User: The target is the Activator of Hsp90 ATPase homologue 1/2-like C-terminal domain-containing protein from Trichococcus: MYATIKKQNGPTIAEFNRTVPYPIESVWRMLTVNEQLQKWFPQLEIEQLRPEGKIRFDFGNGSYEEMTILKVSEPSSFTFTWDTNIMRFELSGTADGQADLKLSEDIVEVTPHTPRDIAGWHACLENIIAILDGYPVRPGPAENWDELYQYYENEFEILAEE

The starting minibinder is: MSEEERLRELYRLFQRRKAAVVEYLREEGEEELAEEVEEEAEEEAAPGTRRSFFRAFRFLIFYFPGEFLKEIMEEAAEQ

The two are predicted to dock like this:
């Protein structure tokens, strides 16, 4: 399922929604426990899971880029900076023991990079779900990258015309 | 280390990682995709700033499964 993309008087917002047949605690651990997080995003490491805590993006040579955690409300909300943008994971349990997962990005400025970033997060969600389903980590967006990228490039192009 | 030297080091690492991704795709028979990835990665990195390299590294990661990227990065570090 593709993200919905809306432009308002503030930032542009991209929003993914998934319902998964897993408890919210299992999904929460996938997002917030480094060993689980690193299955789908190996370069990230949460240093402190708390407001003002840090997440590091490892370049692989001892240097890193740093993100700041803005909000943590276990097991339901995890918000952090991402370049100039804000990423937001939101979880809620359903009556039948499933989880509703929302991933949002507040996009300060849409650039030619933006469709690549959103396509990347789409692929991350696909990997998260595959891991929860018990499959090994699959090749990332390489199998369907052109489809994802073309879709979001077109969506942002349409949004720019409105 | 000066900011210029840090940026040069990031450029070298980016070039090694890009080359590894492109070579992997060519070995899989994905020549057209390899050319597209190479061009797009260079476009992302073109400004030569720390932010542009962060974006370029993120772009390259989306093309690799985590275990393959880990192996490629380890081989590059041994060089």
């Amino acid at each position: 399922m593709y993200a919905t993309i809306k432009k308002q008087n503030g930032p542009t917002i991209a929003e993914f929604n998934r319902t998964v047949p897993y408890p919210i605690e299992s999904v929460w651990r996938m997002l917030t426990v480094n060993e689980q997080l690193q299955k789908w995003f190996p370069q990230l490491e949460i240093e402190q899971l708390r407001p003002e805590g840090k997440i590091r993006f490892d370049f692989g040579n001892g240097s890193y880029e740093e993100m700041t955690i803005l909000k943590v409300s276990e097991p339901s909300s995890f918000t952090f900076t991402w370049d100039t943008n804000i990423m937001r994971f939101e979880l809620s349990g359903t009556a039948d023991g499933q989880a509703d997962l929302k991933l949002s990005e507040d996009i300060v400025e849409v650039t030619p990079h933006t469709p690549r970033d959103i396509a990347g997060w789409h692929a991350c969600l696909e990997n998260i779900i595959a891991i929860l389903d018990g499959y090994p980590v699959r090749p990332g967006p390489a199998e369907n990258w052109d489809e994802l990228y073309q879709y979001y490039e077109n969506e942002f192009e349409i949004l720019a015309e409105e | 280390m000066s900011e210029e030297e840090r940026l040069r080091e990031l450029y070298r690492l980016f070039q090694r990682r890009k080359a590894a991704v492109v070579e992997y795709l060519r070995e899989e028979g994905e020549e057209e995709l390899a050319e597209e990835v190479e061009e797009e990665a260079e476009e992302e990195a073109a400004p030569g700033t720390r932010r542009s390299f962060f974006r370029a590294f993120r772009f390259l990661i989306f093309y690799f499964p985590g275990e393959f990227l880990k192996e490629i990065m380890e081989e590059a570090a041994e060089q």

Where does it sit?

Advisor: The binder's third helix lies along an aromatic surface that includes the target's Phe57, Phe59, Trp82 and Trp145, bordered by charged Glu65, Asp83, Arg116 and Asp117. Its first two helices touch the edges. All structures and binding effects here, however believable, are computed rather than measured.

User: What do L13F, Y63F and P65V do together?

Advisor: The design comes out far behind the start in the prediction, with no reliable placement. Originally, binder Leu13 rests on target Phe59 and Asn61, Tyr63 lies against Trp145, and Pro65 grazes Arg138 and Gly140. No substitution can be blamed individually.

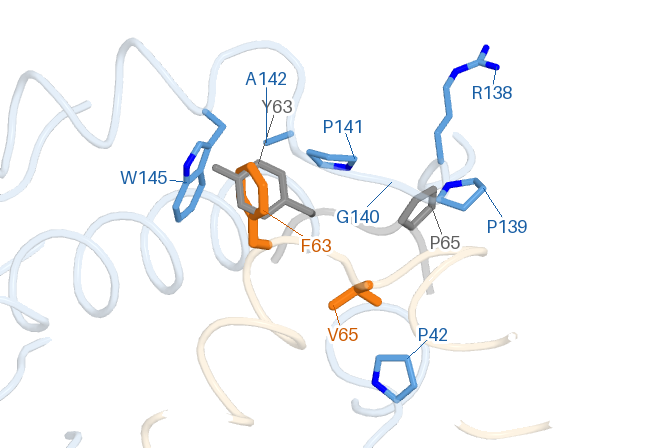
Y63F and P65V near target Trp145, Arg138 and Gly140, with old side chains gray, new ones orange and target residues blue. Each close-up shows one of several predicted models, with close polar atoms joined by dashes; the discussion ignores those that don't recur across predictions.

User: What about E30H?

Advisor: The predicted standing is about the same. Neither side chain at this loop position keeps a target contact. Binder Glu9 gains a hydrogen bond to target Asn61, without evident benefit.

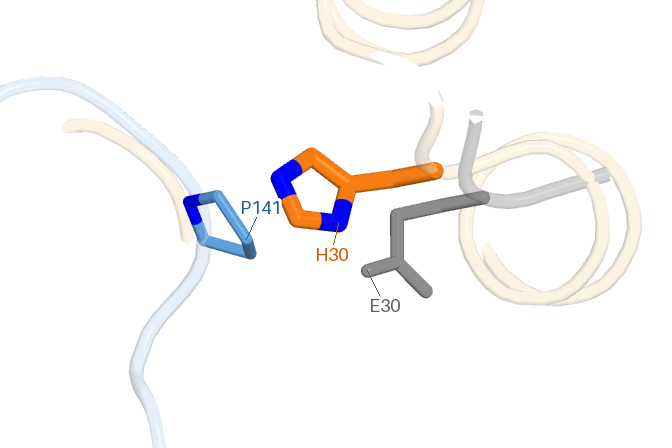
E30H, with target Pro141.

User: And L33Y, E43W and R55Q?

Advisor: This design is about as likely to bind, by the model. In the binder's second helix, Tyr33 reaches target Pro141, while Trp43 trades a salt bridge with Arg116 for packing against it and Pro112. Gln55 still touches target His113 but lacks arginine's salt bridge to Asp83. Added packing may offset the lost charge pairs. The start remains the incumbent.

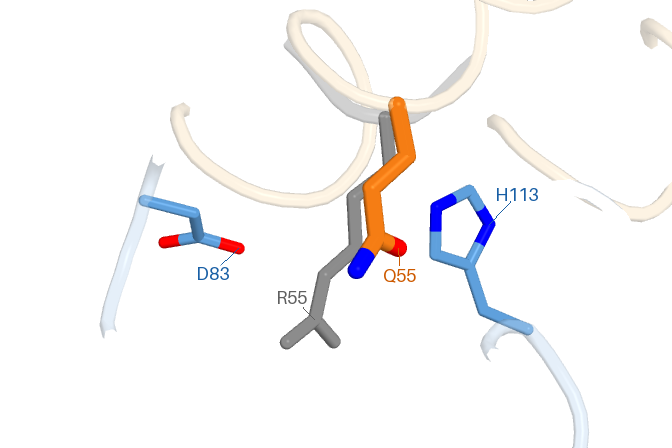
R55Q beside target Asp83 and His113.

User: How does P65Y fare?

Advisor: It draws level in the prediction. The binder's loop proline only brushes the target, whereas tyrosine settles against target Ala123 and Asn127. Extra contact at this edge apparently adds little.

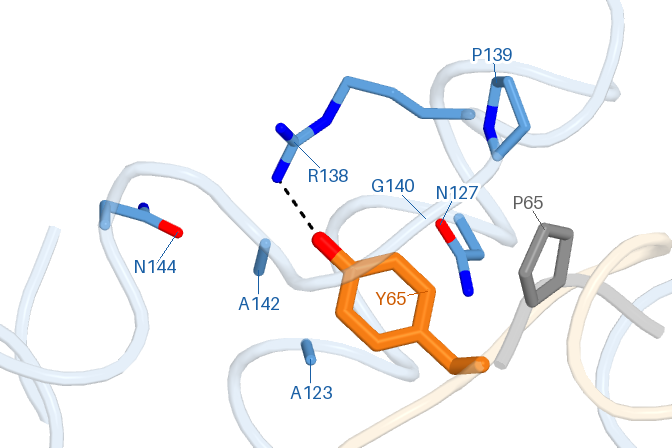
P65Y with target Ala123, Asn127, Arg138 and Gly140.

User: What happens with E40L, R50S and Y63W?

Advisor: Binding is much less likely, by the model, and no dependable complex emerges. Leucine cannot make binder Glu40's salt bridge to target Arg116, serine cannot make Arg50's to Glu65, and tryptophan adds bulk where Tyr63 meets Trp145. Any of these could contribute.

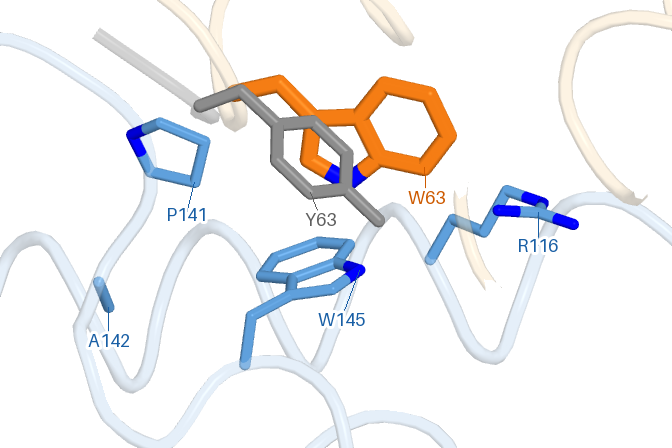
Y63W near target Pro141 and Trp145.

User: And I61F?

Advisor: It comes out ahead in the prediction and becomes the incumbent. Isoleucine at this third-helix position touches target Gln43 and Phe57; phenylalanine lies against Phe41, Pro42 and Gln43. The broad ring probably covers that loop better, enough to outweigh binder Arg58 losing its hydrogen bond to target His113.

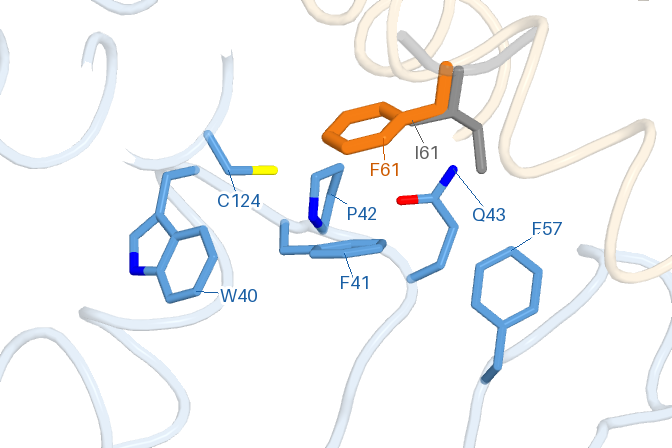
I61F among target Phe41, Pro42, Gln43 and Phe57.

User: What does F61V do there?

Advisor: The design is less likely to bind, by the model, so Phe61 stays. Valine keeps target Phe41 and Gln43 but misses Pro42, and binder Phe62 loses contact with target Trp145. Both smaller, branched residues trail phenylalanine, suggesting that this spot rewards a larger, flat side chain.

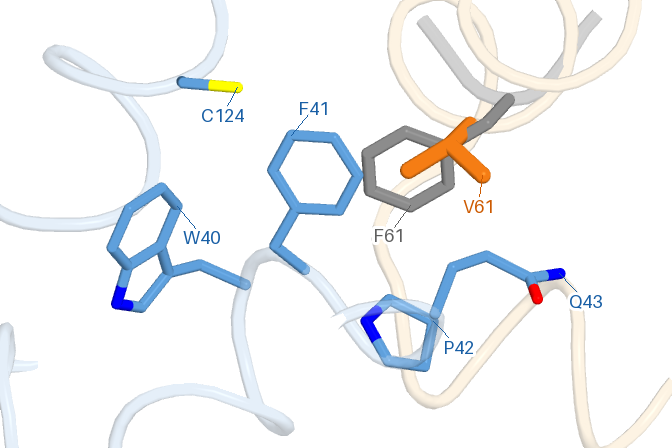
F61V beside target Phe41, Pro42 and Gln43.

User: And F62Q, next door?

Advisor: The prediction puts it far behind, without a trustworthy arrangement. Binder Phe62 nestles against target Gly120, Cys124 and Trp145. Glycine's lack of a side chain leaves room for a ring, and polar, flexible glutamine is presumably a poor filler for that greasy hollow.

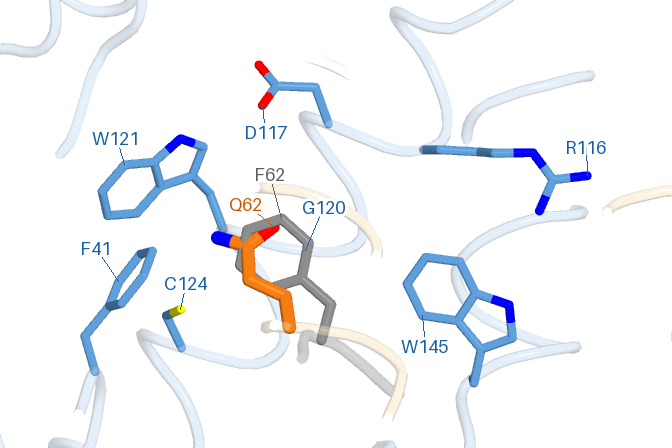
F62Q among target Gly120, Cys124 and Trp145.

User: What comes of E32D, R50N and E78A?

Advisor: This design is much more likely to bind, by the model, and takes over as incumbent with Phe61 retained. Binder positions 32 and 78 have no lasting target contact before or after. Asn50 keeps arginine's contact with target Phe59 and its hydrogen bond to the Tyr64 backbone, and now hydrogen-bonds to Glu65.

Elsewhere, binder Arg51 pairs with Glu65, Arg6 hydrogen-bonds to target Ser63, and Phe53 meets target Phe59. The shorter asparagine may let its neighbors settle in, but the credit belongs to the three substitutions jointly.

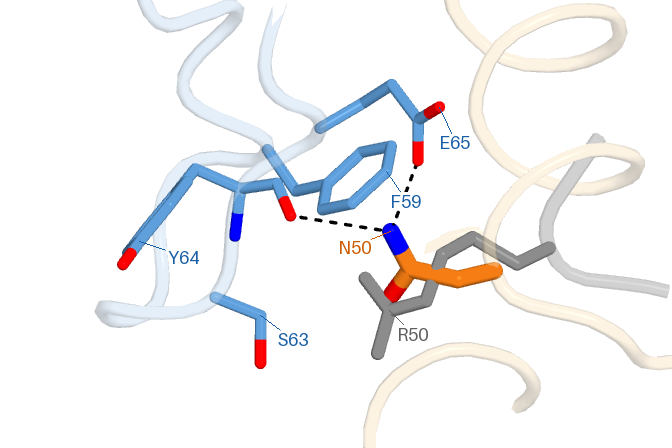
R50N with target Phe59, Ser63, Tyr64 and Glu65.

User: How about F53L, A56I and F57L?

Advisor: They land far behind in the prediction, with the binder's position unresolved. In the incumbent, binder Phe53 and Phe57 both lean on target Phe59, and the latter also meets the target's own Phe57. Leucines may cover these rings less well, while isoleucine at 56, away from the interface, could crowd the binder's fold.

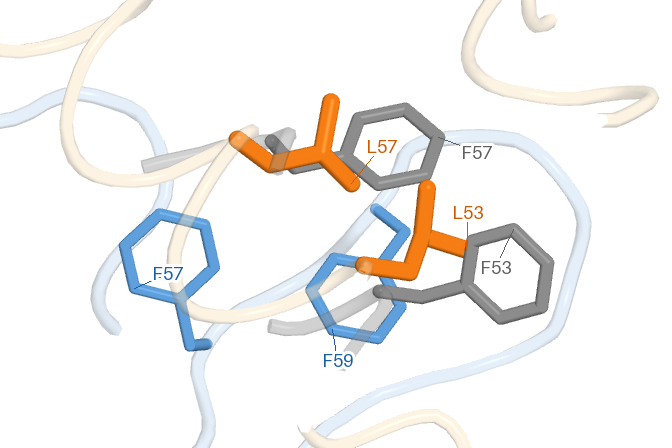
F53L and F57L beside target Phe57 and Phe59.

User: And E9F, A56I and I72V?

Advisor: By the model, binding is far less likely, and no convincing complex forms. Binder Glu9 only skims target Asn61, and Ala56 and Ile72 make no regular target contact, so contacts do not explain this. A56I recurs from the previous design, making it a suspect without isolating it.

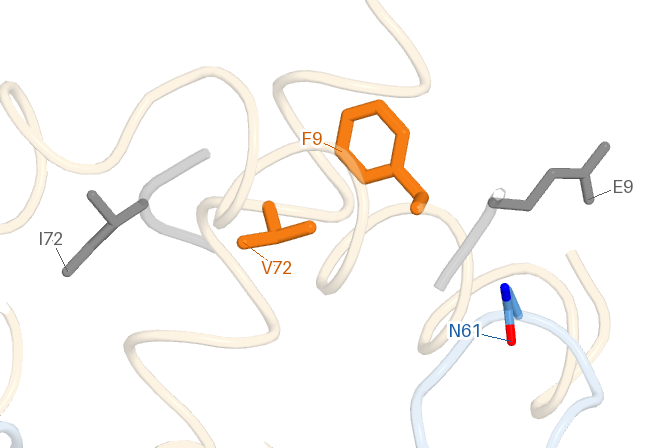
E9F and I72V, with the variant laid onto the earlier design's pose and target Asn61 drawn.

User: What about E9F with F54L and Y63M?

Advisor: The design falls far behind in the prediction and finds no secure placement. Binder Phe54 sits amid target Phe57, Phe59, Glu65, Met67, Trp82 and Asp83, a pocket that leucine might underfill. However, E9F is present again, and methionine removes binder Tyr63's ring and hydroxyl, so the cause is uncertain.

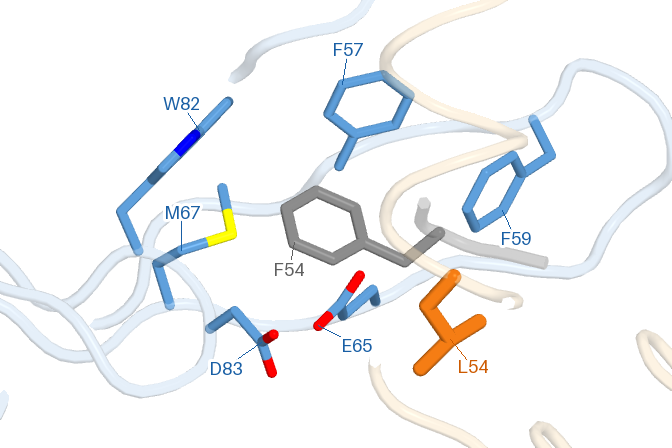
F54L among target Phe57, Phe59, Met67 and Trp82.

User: What does Y63M do alone?

Advisor: It ties with the incumbent in the prediction and is not kept. Methionine preserves packing on target Pro141 and Trp145 but gives up tyrosine's hydrogen bond to Trp145. That bond seems dispensable, which shifts suspicion in the previous design toward E9F, F54L or the combination.

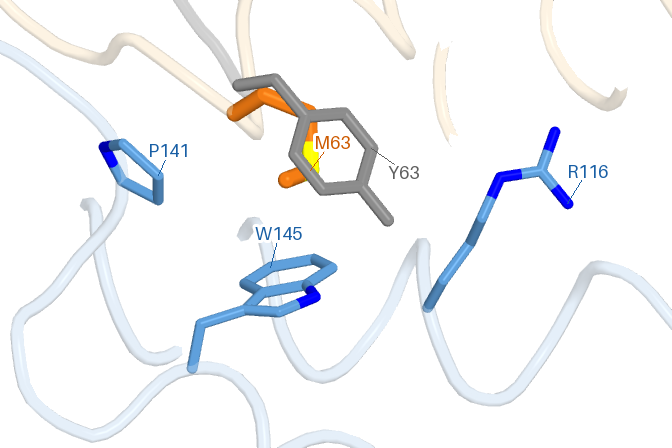
Y63M beside target Arg116, Pro141 and Trp145.

User: And F57L alone?

Advisor: It comes out behind in the prediction. Leucine still touches target Phe57 and Phe59, but binder Phe53 loses target Phe59 and binder Phe54 loses Met67. The ring may therefore brace its aromatic neighbors. The drop is smaller than with F53L and A56I included, suggesting that one or both add harm.

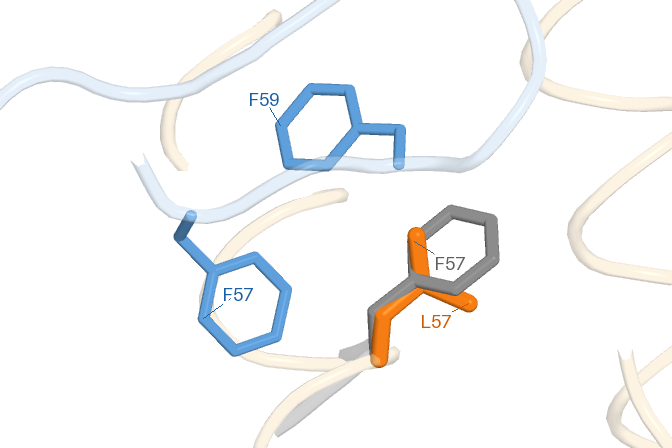
F57L against target Phe57 and Phe59.

User: What about A46N, Y63M and A77E?

Advisor: The model makes this design much less likely to bind and cannot place it with confidence. Neither binder alanine has a steady target contact, and Y63M alone is tolerated. Contacts offer no explanation; an effect on the binder's own helices is possible.

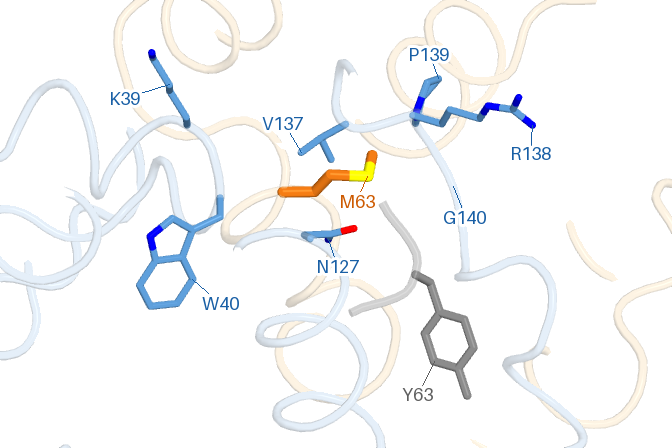
Y63M, with the variant laid onto the earlier design's pose and target Trp40, Asn127 and Arg138 among the residues drawn.

User: And F54Y, R55Y and G66K?

Advisor: They come out far behind in the prediction, leaving the complex uncertain. Tyr54 brings a hydroxyl to a largely hydrophobic pocket, Tyr55 cannot keep arginine's salt bridge to target Asp83, and Lys66 replaces a flexible glycine in the binder's fourth helix, off the interface. An earlier design tolerates losing that bridge, so its loss may not be the whole explanation.

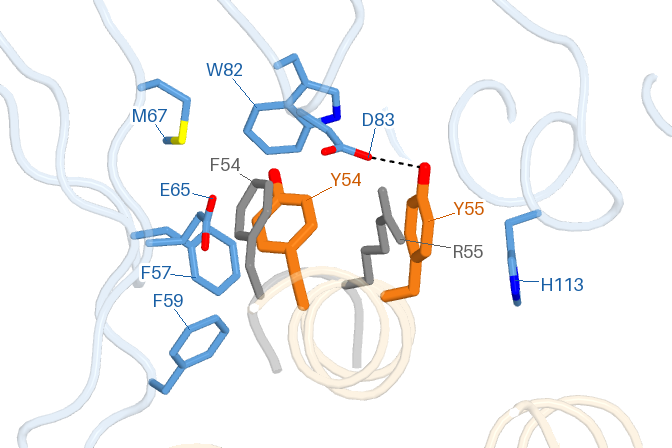
F54Y and R55Y near target Phe57, Trp82, Asp83 and His113.

User: What does L10P do?

Advisor: It makes binding far less likely, by the model. Binder Leu10 touches target Phe59 and Ser63, whereas proline keeps only Phe59. The binder also loses Arg6's hydrogen bond to Ser63 and Arg51's salt bridge to Glu65. Proline lacks the backbone NH that a helix needs, so it probably distorts the first helix.

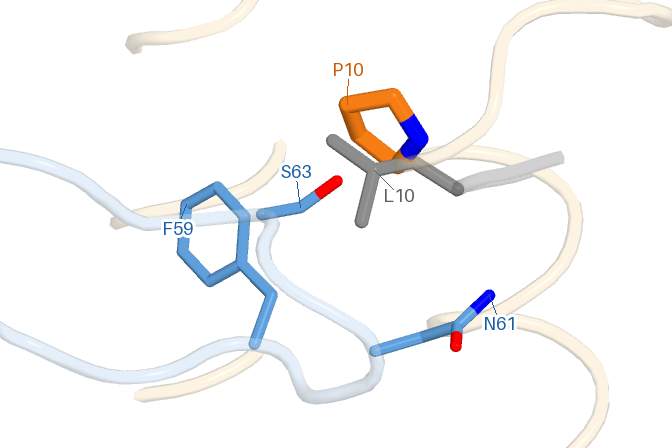
L10P beside target Phe59, Asn61 and Ser63.

User: And I72V alone?

Advisor: The predicted standing is essentially unchanged, and the incumbent stays. Neither residue at this fourth-helix position engages the target, though binder Phe54 loses touch with target Met67. This points toward E9F, A56I or the combination in the earlier design containing all three.

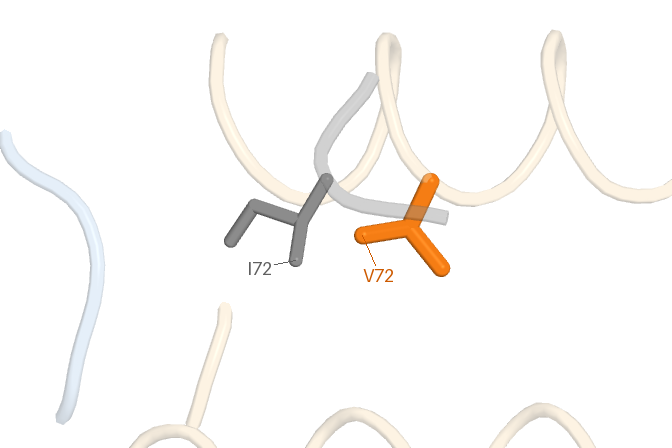
I72V, with the old binder laid onto the new pose and no target residue close enough to draw.

User: Which design is best overall?

Advisor: The one carrying E32D, R50N, I61F and E78A, which comes out far ahead of the start in the prediction, with a confidently modelled interface: MSEEERLRELYRLFQRRKAAVVEYLREEGEEDLAEEVEEEAEEEAAPGTNRSFFRAFRFLFFYFPGEFLKEIMEEAAAQ

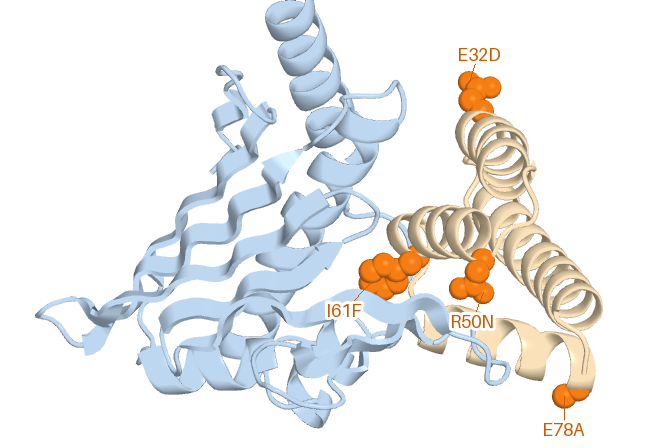
The whole final complex, with the target pale blue, the binder pale orange and side chains that differ from the start as orange spheres.

User: What does this target want from a binder?

Advisor: The predictions favor a helix presenting a cluster of aromatic rings. Single substitutions support phenylalanine at binder position 57 against target Phe57 and Phe59, at 61 against the Phe41–Gln43 loop, and at 62 against Gly120 and Trp145. Binder Phe53 and Phe54 also look important, though neither is changed alone. Position 63 accepts tyrosine or methionine against target Pro141 and Trp145.

Around that core, the favored design matches the target's polar border. Binder Asn50 hydrogen-bonds to Tyr64 and Glu65, arginines at 51, 55 and 58 pair with Asp83 and nearby acids, and Glu40 pairs with Arg116. Binder Leu10 and Leu13 cover target Phe59 from the first helix.

The predictions argue against shrinking the central rings, making position 62 polar or putting proline at 10. Extra packing at the edge brings no evident gain, and residues away from the target cannot be assumed safe to change.